Target, the type II-A CRISPR-associated protein Csn2 from Lactobacillus mulieris: MVLITQDCLNSYLTKIISNLFENISEKHRNRIFDKWRQLSTDIQDIIFMTDLPIEVNENVDLKKLFKFDGIHFDDSVLSDPYAIIETVVKIHIECKLNSVVTFANVSHYLTKEQLNNLITFVNELNVPLILMEFSSPNFKVVSGDARVCYIDEDFVDWY

Starting design, a 64-residue minibinder: DDESFDFDFVFDDDGDLIFINSGKDGEYLYEYIKKSQNKVHIIYSDNAEKFIKEVKKFIKELKK

Modelled complex:
Amino acid sequence: MVLITQDCLNSYLTKIISNLFENISEKHRNRIFDKWRQLSTDIQDIIFMTDLPIEVNENVDLKKLFKFDGIHFDDSVLSDPYAIIETVVKIHIECKLNSVVTFANVSHYLTKEQLNNLITFVNELNVPLILMEFSSPNFKVVSGDARVCYIDEDFVDWY
Amino acid sequence: DDESFDFDFVFDDDGDLIFINSGKDGEYLYEYIKKSQNKVHIIYSDNAEKFIKEVKKFIKELKK
């Protein structure tokens, strides 16, 4: 049972990696390049022991390096529905994604206290969030900090 | 490329619908909600298909 699929998480990882590549400072880029050259020298020394006519590529593709190094979500986050939702919201902020985050039936995963905390968290970050519910029983008590809409009743006002 | 509107939908073992992304056209919806008083909108719908249909219709109006 999962709140988010691995395919969706992989799509977010791609966006995160692109954001890291675009926003890395020249200082950090140069430092990574220098360390890669040191690593390449050590690998070349190993290769020279083989008597084979092979060599190491001295140029590093930083974007490929980020993808290869196994950047992944912390396993403790992946097992906690609230942490997953919080992380997705933070990704949209960090990567400047201007798409609305939408989760379905979070009432099946969150307590009422966690829902109230989520609403407060999202409002403080000023990030749009839609929570779609196919049944009403767990969200009958509504915080004043969230707008509640019914497709048949309030959708015109949403317009 | 970014003109299409998509939701990523997943059903869990209990049949609950989970989706995360409203696509690039979602920028219009994003700005609408960001200007509103409440950043969290809880939307009750009969099913995902109806929700998606009405959201696409609403986004189309915002694009005018």
């Amino acid at each position: 049972m999962v709140l988010i699929t691995q395919d969706c998480l992989n799509s977010y990882l791609t966006k995160i990696i692109s954001n890291l590549f675009e926003n890395i400072s020249e200082k950090h880029r140069n430092r990574i390049f220098d360390k890669w050259r040191q690593l390449s020298t050590d690998i070349q020394d190993i290769i020279f022991m083989t008597d084979l006519p092979i060599e190491v590529n001295e140029n590093v593709d930083l974007k490929k390096l980020f993808k290869f190094d196994g950047i992944h979500f912390d396993d403790s986050v992946l097992s906690d529905p609230y942490a997953i939702i919080e992380t997705v919201v933070k990704i949209h902020i960090e990567c400047k994604l201007n798409s609305v985050v939408t989760f379905a039936n979070v009432s099946h995963y969150l307590t009422k206290e966690q829902l109230n905390n989520l609403i407060t968290f999202v409002n403080e970050l000023n990030v749009p969030l839609i929570l779609m519910e196919f049944s009403s029983p767990n969200f009958k008590v509504v915080s004043g900090d969230a707008r509640v809409c019914y497709i048949d009743e309030d959708f015109v006002d949403w317009y | 490329d970014d003109e299409s509107f998509d939701f990523d939908f997943v059903f869990d073992d209990d049949g609950d619908l989970i989706f995360i992304n409203s696509g690039k056209d979602g920028e219009y919806l994003y700005e609408y909600i960001k200007k509103s008083q409440n950043k969290v909108h809880i939307i009750y719908s009969d099913n995902a298909e109806k929700f998606i249909k009405e959201v696409k219709k609403f986004i189309k109006e915002l694009k005018k």

The site centred on two target strands, L129–E133 and R147–I151. Binder strand 3 (V40–S45) lay between them, sharing backbone hydrogen bonds with both. Binder strand 2 paired with the target at T102, helix 1 covered target N98, V100 and P128, and helix 2 rested against target F134, I151, W158 and Y159.

All structures and binding changes were computational predictions rather than measurements. Each mutant of the binder was made from, and compared with, the incumbent, the best design up to that point.

## Mutant 1

The predicted verdict on D12→F + F19→M + L29→W was greatly reduced binding. The binder's loop residue D12 and strand residue F19 had only grazed the target, whereas L29 in helix 1 had rested on target V100. Tryptophan may have been too bulky there, but the mutant could not be placed reliably, and no single mutation could be blamed.

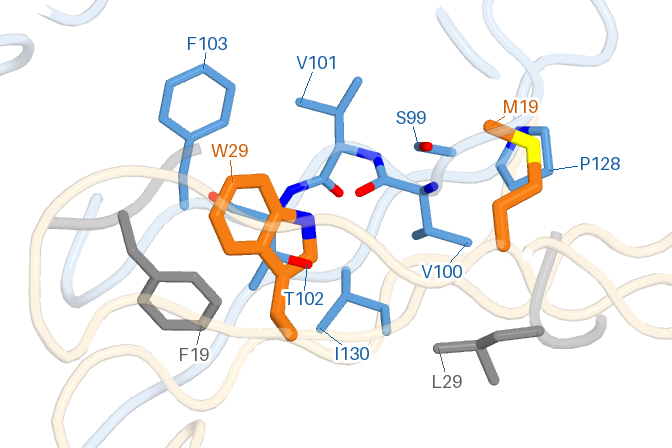
F19→M and L29→W laid onto the incumbent's pose, with old side chains gray, new ones orange, and target residues, including V100, T102 and F103, blue. The close-ups each come from a single predicted structure, whose polar contacts are dashed; some don't hold up in repeat predictions, and the text doesn't count them.

## Mutant 2

Binding was evaluated for Y44→I, which was predicted neither to help nor to hurt appreciably. In strand 3, isoleucine kept the backbone pairing and the contact with target Y150, while exchanging target E133, F139 and V148 for P137. New contacts elsewhere may have compensated. The starting design remained the incumbent.

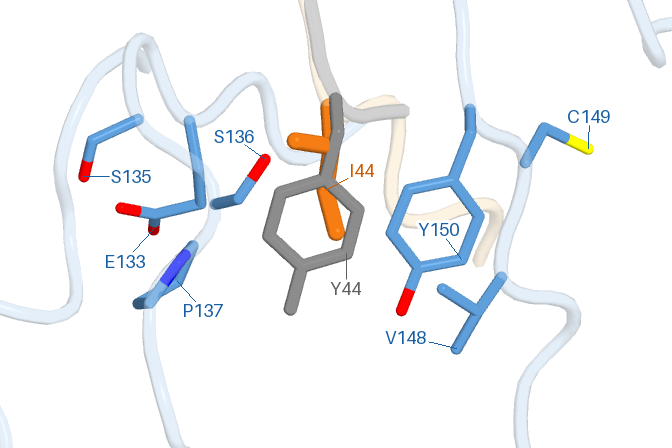
Y44→I beside target E133, P137, V148 and Y150.

## Mutant 3

Upon S45→A, the complex was predicted to form more readily. Both residues, at the end of strand 3, made the same backbone hydrogen bond with target E133, so the local contacts did not explain the gain. Possibly alanine avoided the cost of partly burying a hydroxyl. This mutant became the incumbent.

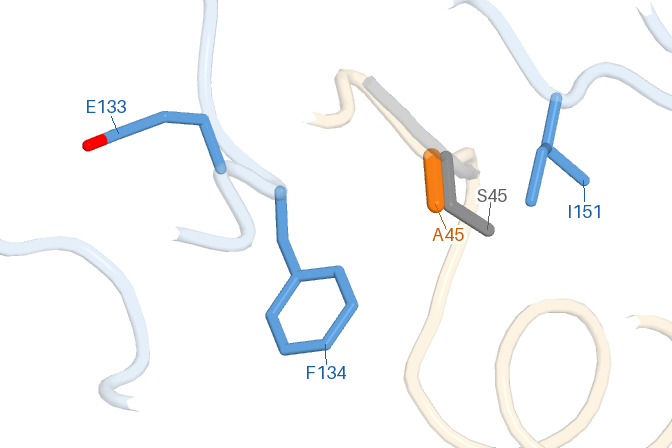
S45→A beside target E133, F134 and I151.

## Mutant 4

In a word, the prediction for I18→L + Y30→F + Y44→Q was worse. Binder position 18, in strand 2, lost target L3 and I4, while F30 preserved the tyrosine's contacts from helix 1. Binder Q44 kept its backbone pairing and target Y150 but gave up target E133, P137 and V148. Thinner packing on either strand was a plausible cause.

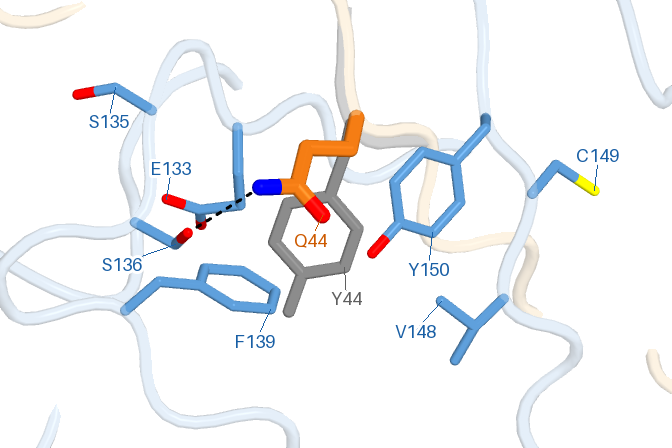
Y44→Q beside target E133, V148 and Y150.

## Mutant 5

Computed against the incumbent, S22→Q was negative for binding. The strand 2 serine had only brushed target S99, and glutamine found no lasting partner. Binder F51 also lost target T102, suggesting that the longer side chain disturbed the fit without adding a contact of its own.

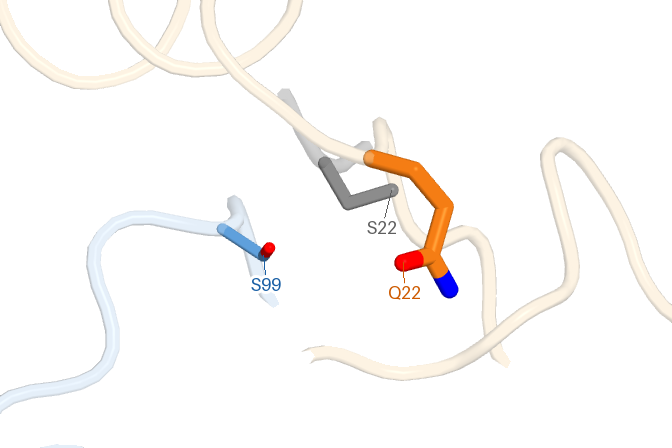
S22→Q beside target S99.

## Mutant 6

The predicted verdict on S22→Q + V40→A + A48→P was improved binding. Binder Q22 now lay against target S99 and V100 and hydrogen-bonded to the latter's backbone. In strand 3, binder A40 kept target I119 and the pairing with R147 but shed valine's other contacts. Binder P48 touched target F134 as alanine had, and binder F9 and F11 gained target M132.

Since glutamine alone had been unfavorable, one or both of its companions evidently made the difference. The smaller alanine may have let the binder settle differently, or proline may have stiffened the start of helix 2. All three mutations joined S45→A in the new incumbent.

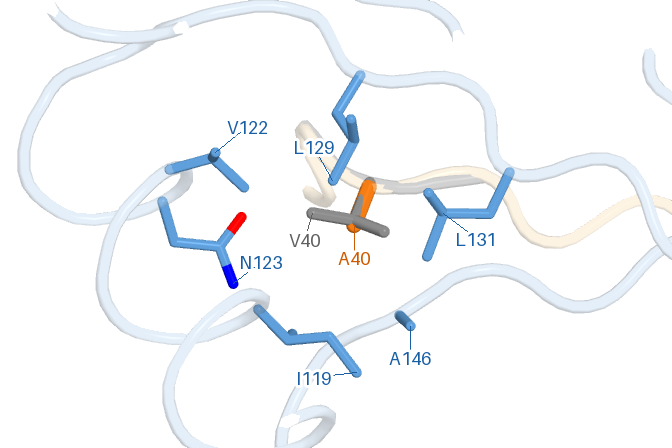
V40→A beside target I119, V122, L129 and L131.

## Mutant 7

Binding was modelled for L17→I + I18→L + E27→T, which hurt it severely. Binder loop residue L17 had been marginal to the interface, while I18 had touched target T5 and binder E27 had met target N98. Each mutation altered branching near the backbone, but with no trustworthy pose the cause remained unresolved.

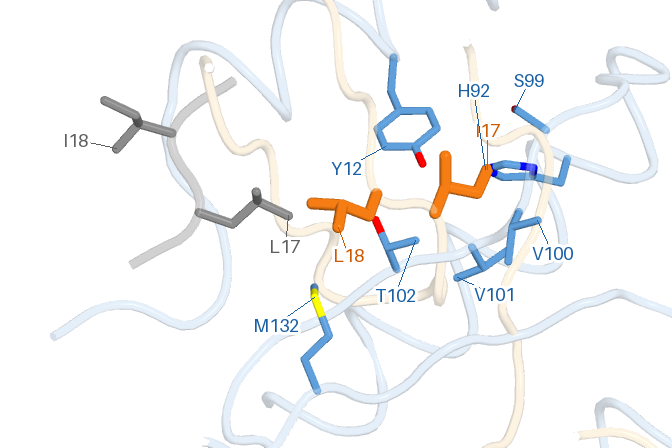
L17→I and I18→L laid onto the incumbent's pose, near target V100, T102 and M132.

## Mutant 8

Upon D16→E, the complex was expected to form less readily. The loop aspartate had hydrogen-bonded to the backbone of target M1 and V2, whereas glutamate merely skimmed target N105 and H108. Because the charge was unchanged, side-chain length probably mattered.

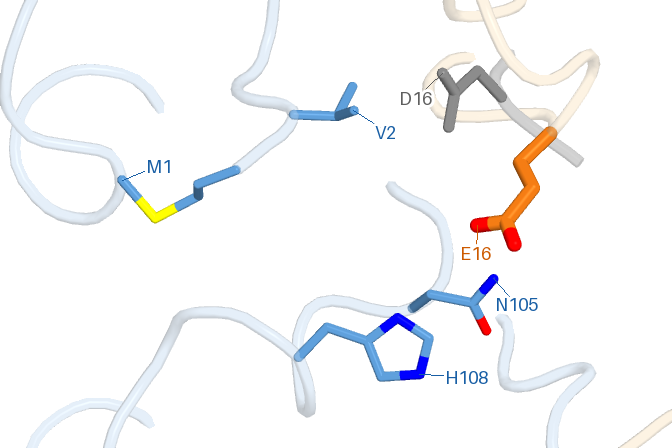
D16→E with target M1, V2, N105 and H108.

## Mutant 9

Summed up in a word, predicted binding with F58→L was worse. The phenylalanine in helix 2 had spanned target W158 and Y159, but leucine reached only W158. A broad ring apparently suited this aromatic pair better, although binder D16 also lost its hydrogen bonds to the target.

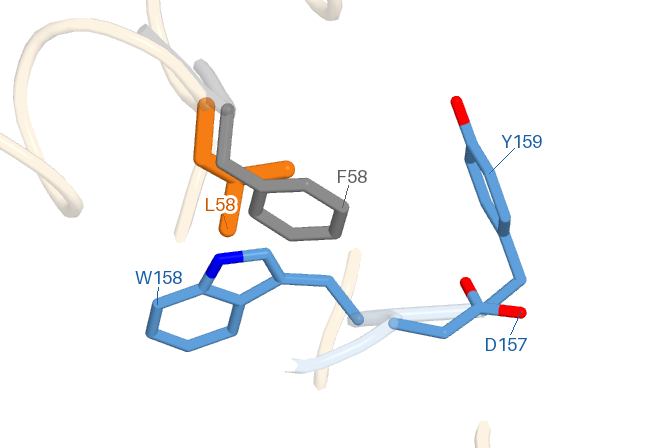
F58→L beside target W158 and Y159.

## Mutant 10

Computed against the incumbent, E27→Q + N47→P + F58→E was strongly negative for binding. No dependable pose emerged. Binder E27 had contacted target N98, and binder loop residue N47 had scarcely reached target F134. Replacing the ring beside target W158 and Y159 with a charge was plausibly costly, but its effect was not isolated.

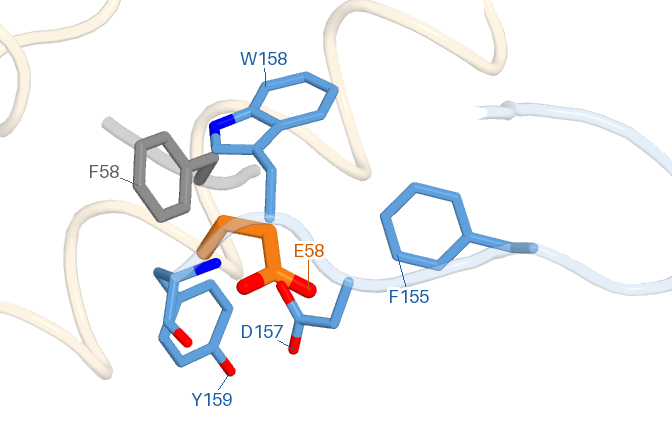
F58→E laid onto the incumbent's pose, near target D157, W158 and Y159.

## Mutant 11

The predicted verdict on E27→D was sharply reduced binding. From helix 1, glutamate had lain against target N98, which aspartate, a methylene shorter, hardly reached. Binder D16 also lost its hold on the target's amino terminus. Reach seemed important, though the small local change did not fully explain so large a loss.

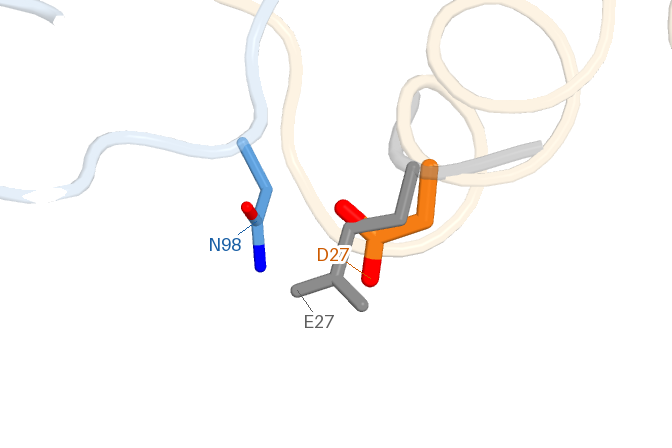
E27→D beside target N98.

## Mutant 12

Binding was modelled for I18→L + F19→L + E54→D, which hurt it. Binder L19 gained packing against target C8, and binder D54 in helix 2 kept target I151 while adding V156. However, binder positions 18 and 20 lost target T5 and C8, respectively. Strand 2 may have shifted unfavorably, but I18→L was never tested alone.

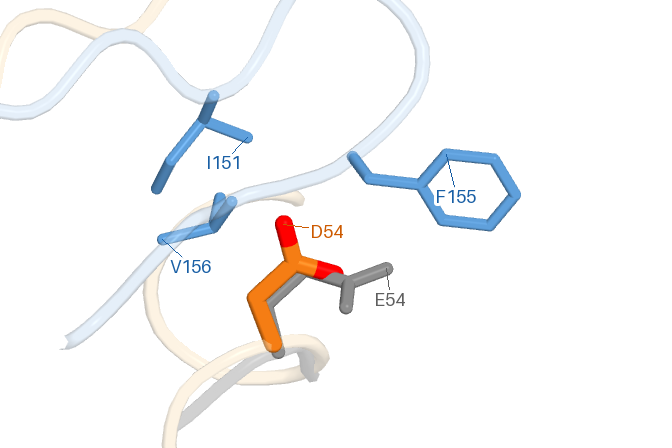
E54→D beside target I151, F155 and V156.

## Mutant 13

Upon L17→Y + N38→W + A45→F, the complex was predicted to form far less readily. In the binder's loops, Y17 reached target V2 and A104, while position 38 left target D145 and A146 for N126 and P128. Binder F45 added packing on target M132 and I151, but binder F11 lost target M132 and F134. The larger rings may have won their contacts by displacing more useful ones.

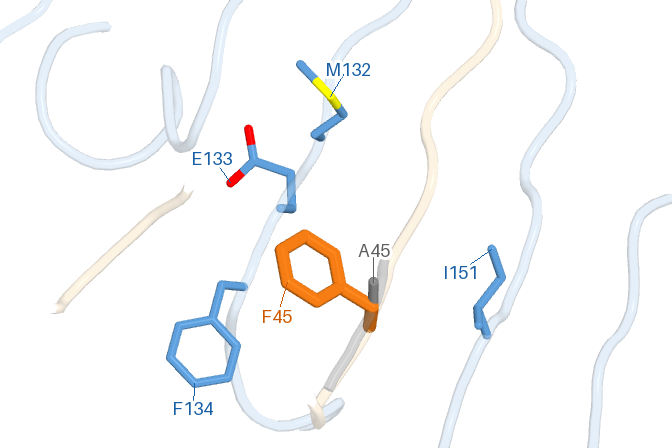
A45→F beside target M132, E133, F134 and I151.

## Mutant 14

In brief, the prediction for Y32→E + Y44→W + E54→Y was much worse. Binder position 32, in helix 1, lost target Y159. Binder W44 kept the backbone pairing but lost target V141, V148 and the hydrogen bond to F139, meeting S136, P137 and K140 instead. Binder Y54 still touched target I151. This mutant alone could not separate the effects.

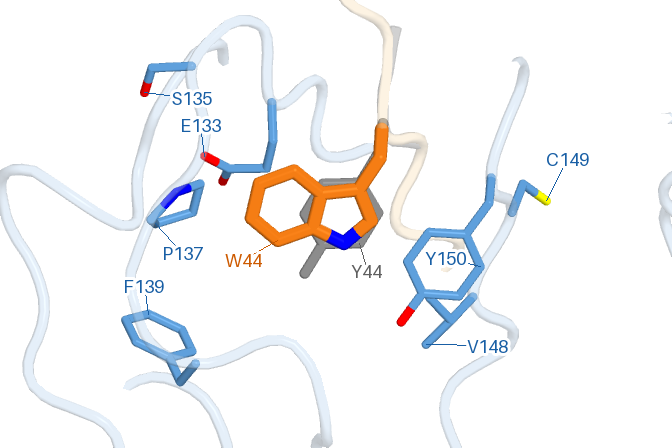
Y44→W beside target E133, P137, F139 and Y150.

## Mutant 15

Computed against the incumbent, Y32→E alone was strongly negative for binding. Tyrosine had leaned on target Y159, whereas glutamate made no stable contact, and binder F9 and F11 lost target M132. The aromatic pairing probably helped seat the binder. This mutation sufficed for a large loss, leaving the roles of its companions in mutant 14 uncertain.

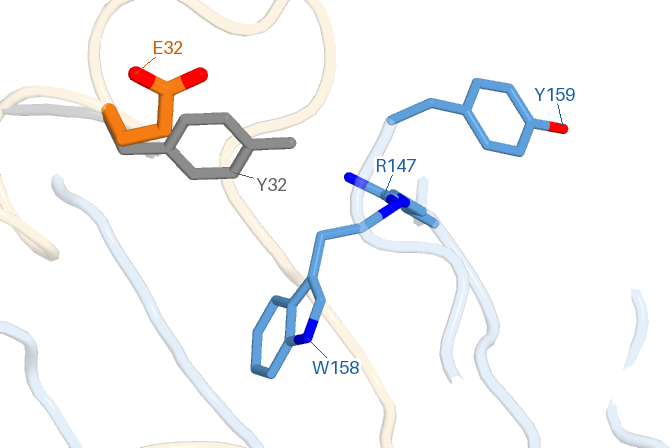
Y32→E beside target R147, W158 and Y159.

## Mutant 16

The predicted verdict on D16→Y + K39→D + I43→M was greatly reduced binding. Binder D16 had held the target's amino terminus, and binder loop residue K39 had lain along target V122, N123 and N126. Binder I43, whose branched side chain favors strands, had contacted target C149, I151 and W158. Any of these changes could have mattered, and no reliable pose was available to distinguish them.

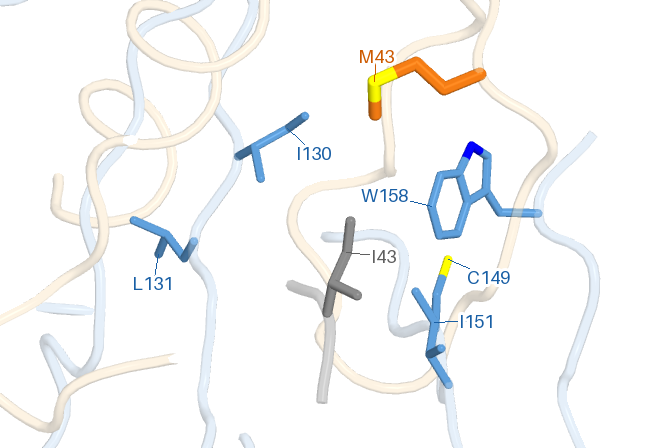
I43→M laid onto the incumbent's pose, near target C149, I151 and W158.

## The final design

Mutant 6 was the best design overall, carrying S22→Q + V40→A + S45→A + A48→P. Its interface was modelled with confidence, and its predicted binding was far better than that of the start.

Final sequence: DDESFDFDFVFDDDGDLIFINQGKDGEYLYEYIKKSQNKAHIIYADNPEKFIKEVKKFIKELKK

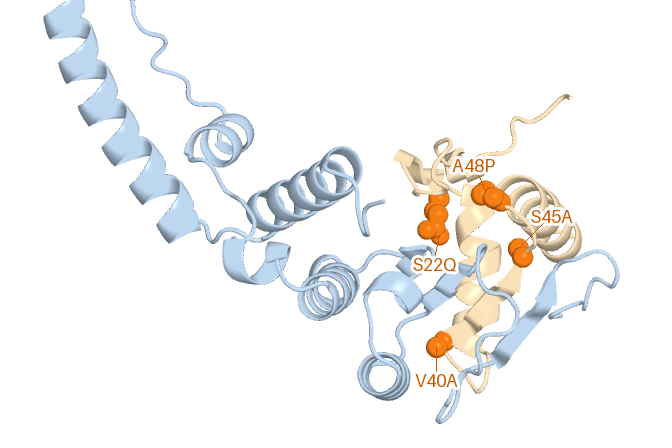
The final complex, with the target pale blue, the binder pale orange and the side chains that differ from the start as orange spheres.

The predictions favored a binder whose residues 40–46 paired through their backbone with both target strands, with hydrophobic I42 and I43 at the centre. Alanine was preferred to serine at binder position 45, while 44 accepted tyrosine or isoleucine. Binder Q22 was favored only in the company of A40 and P48.

Around this core, the predictions favored aromatic rings at binder positions 32 and 58, facing the target's W158–Y159 patch. They also favored acids of a particular length: binder D16 for the backbone of target M1 and V2, and binder E27 for target N98. They argued against exchanging those acids for one another, replacing either ring and, less certainly, adding several bulky side chains at once, even where these made new contacts.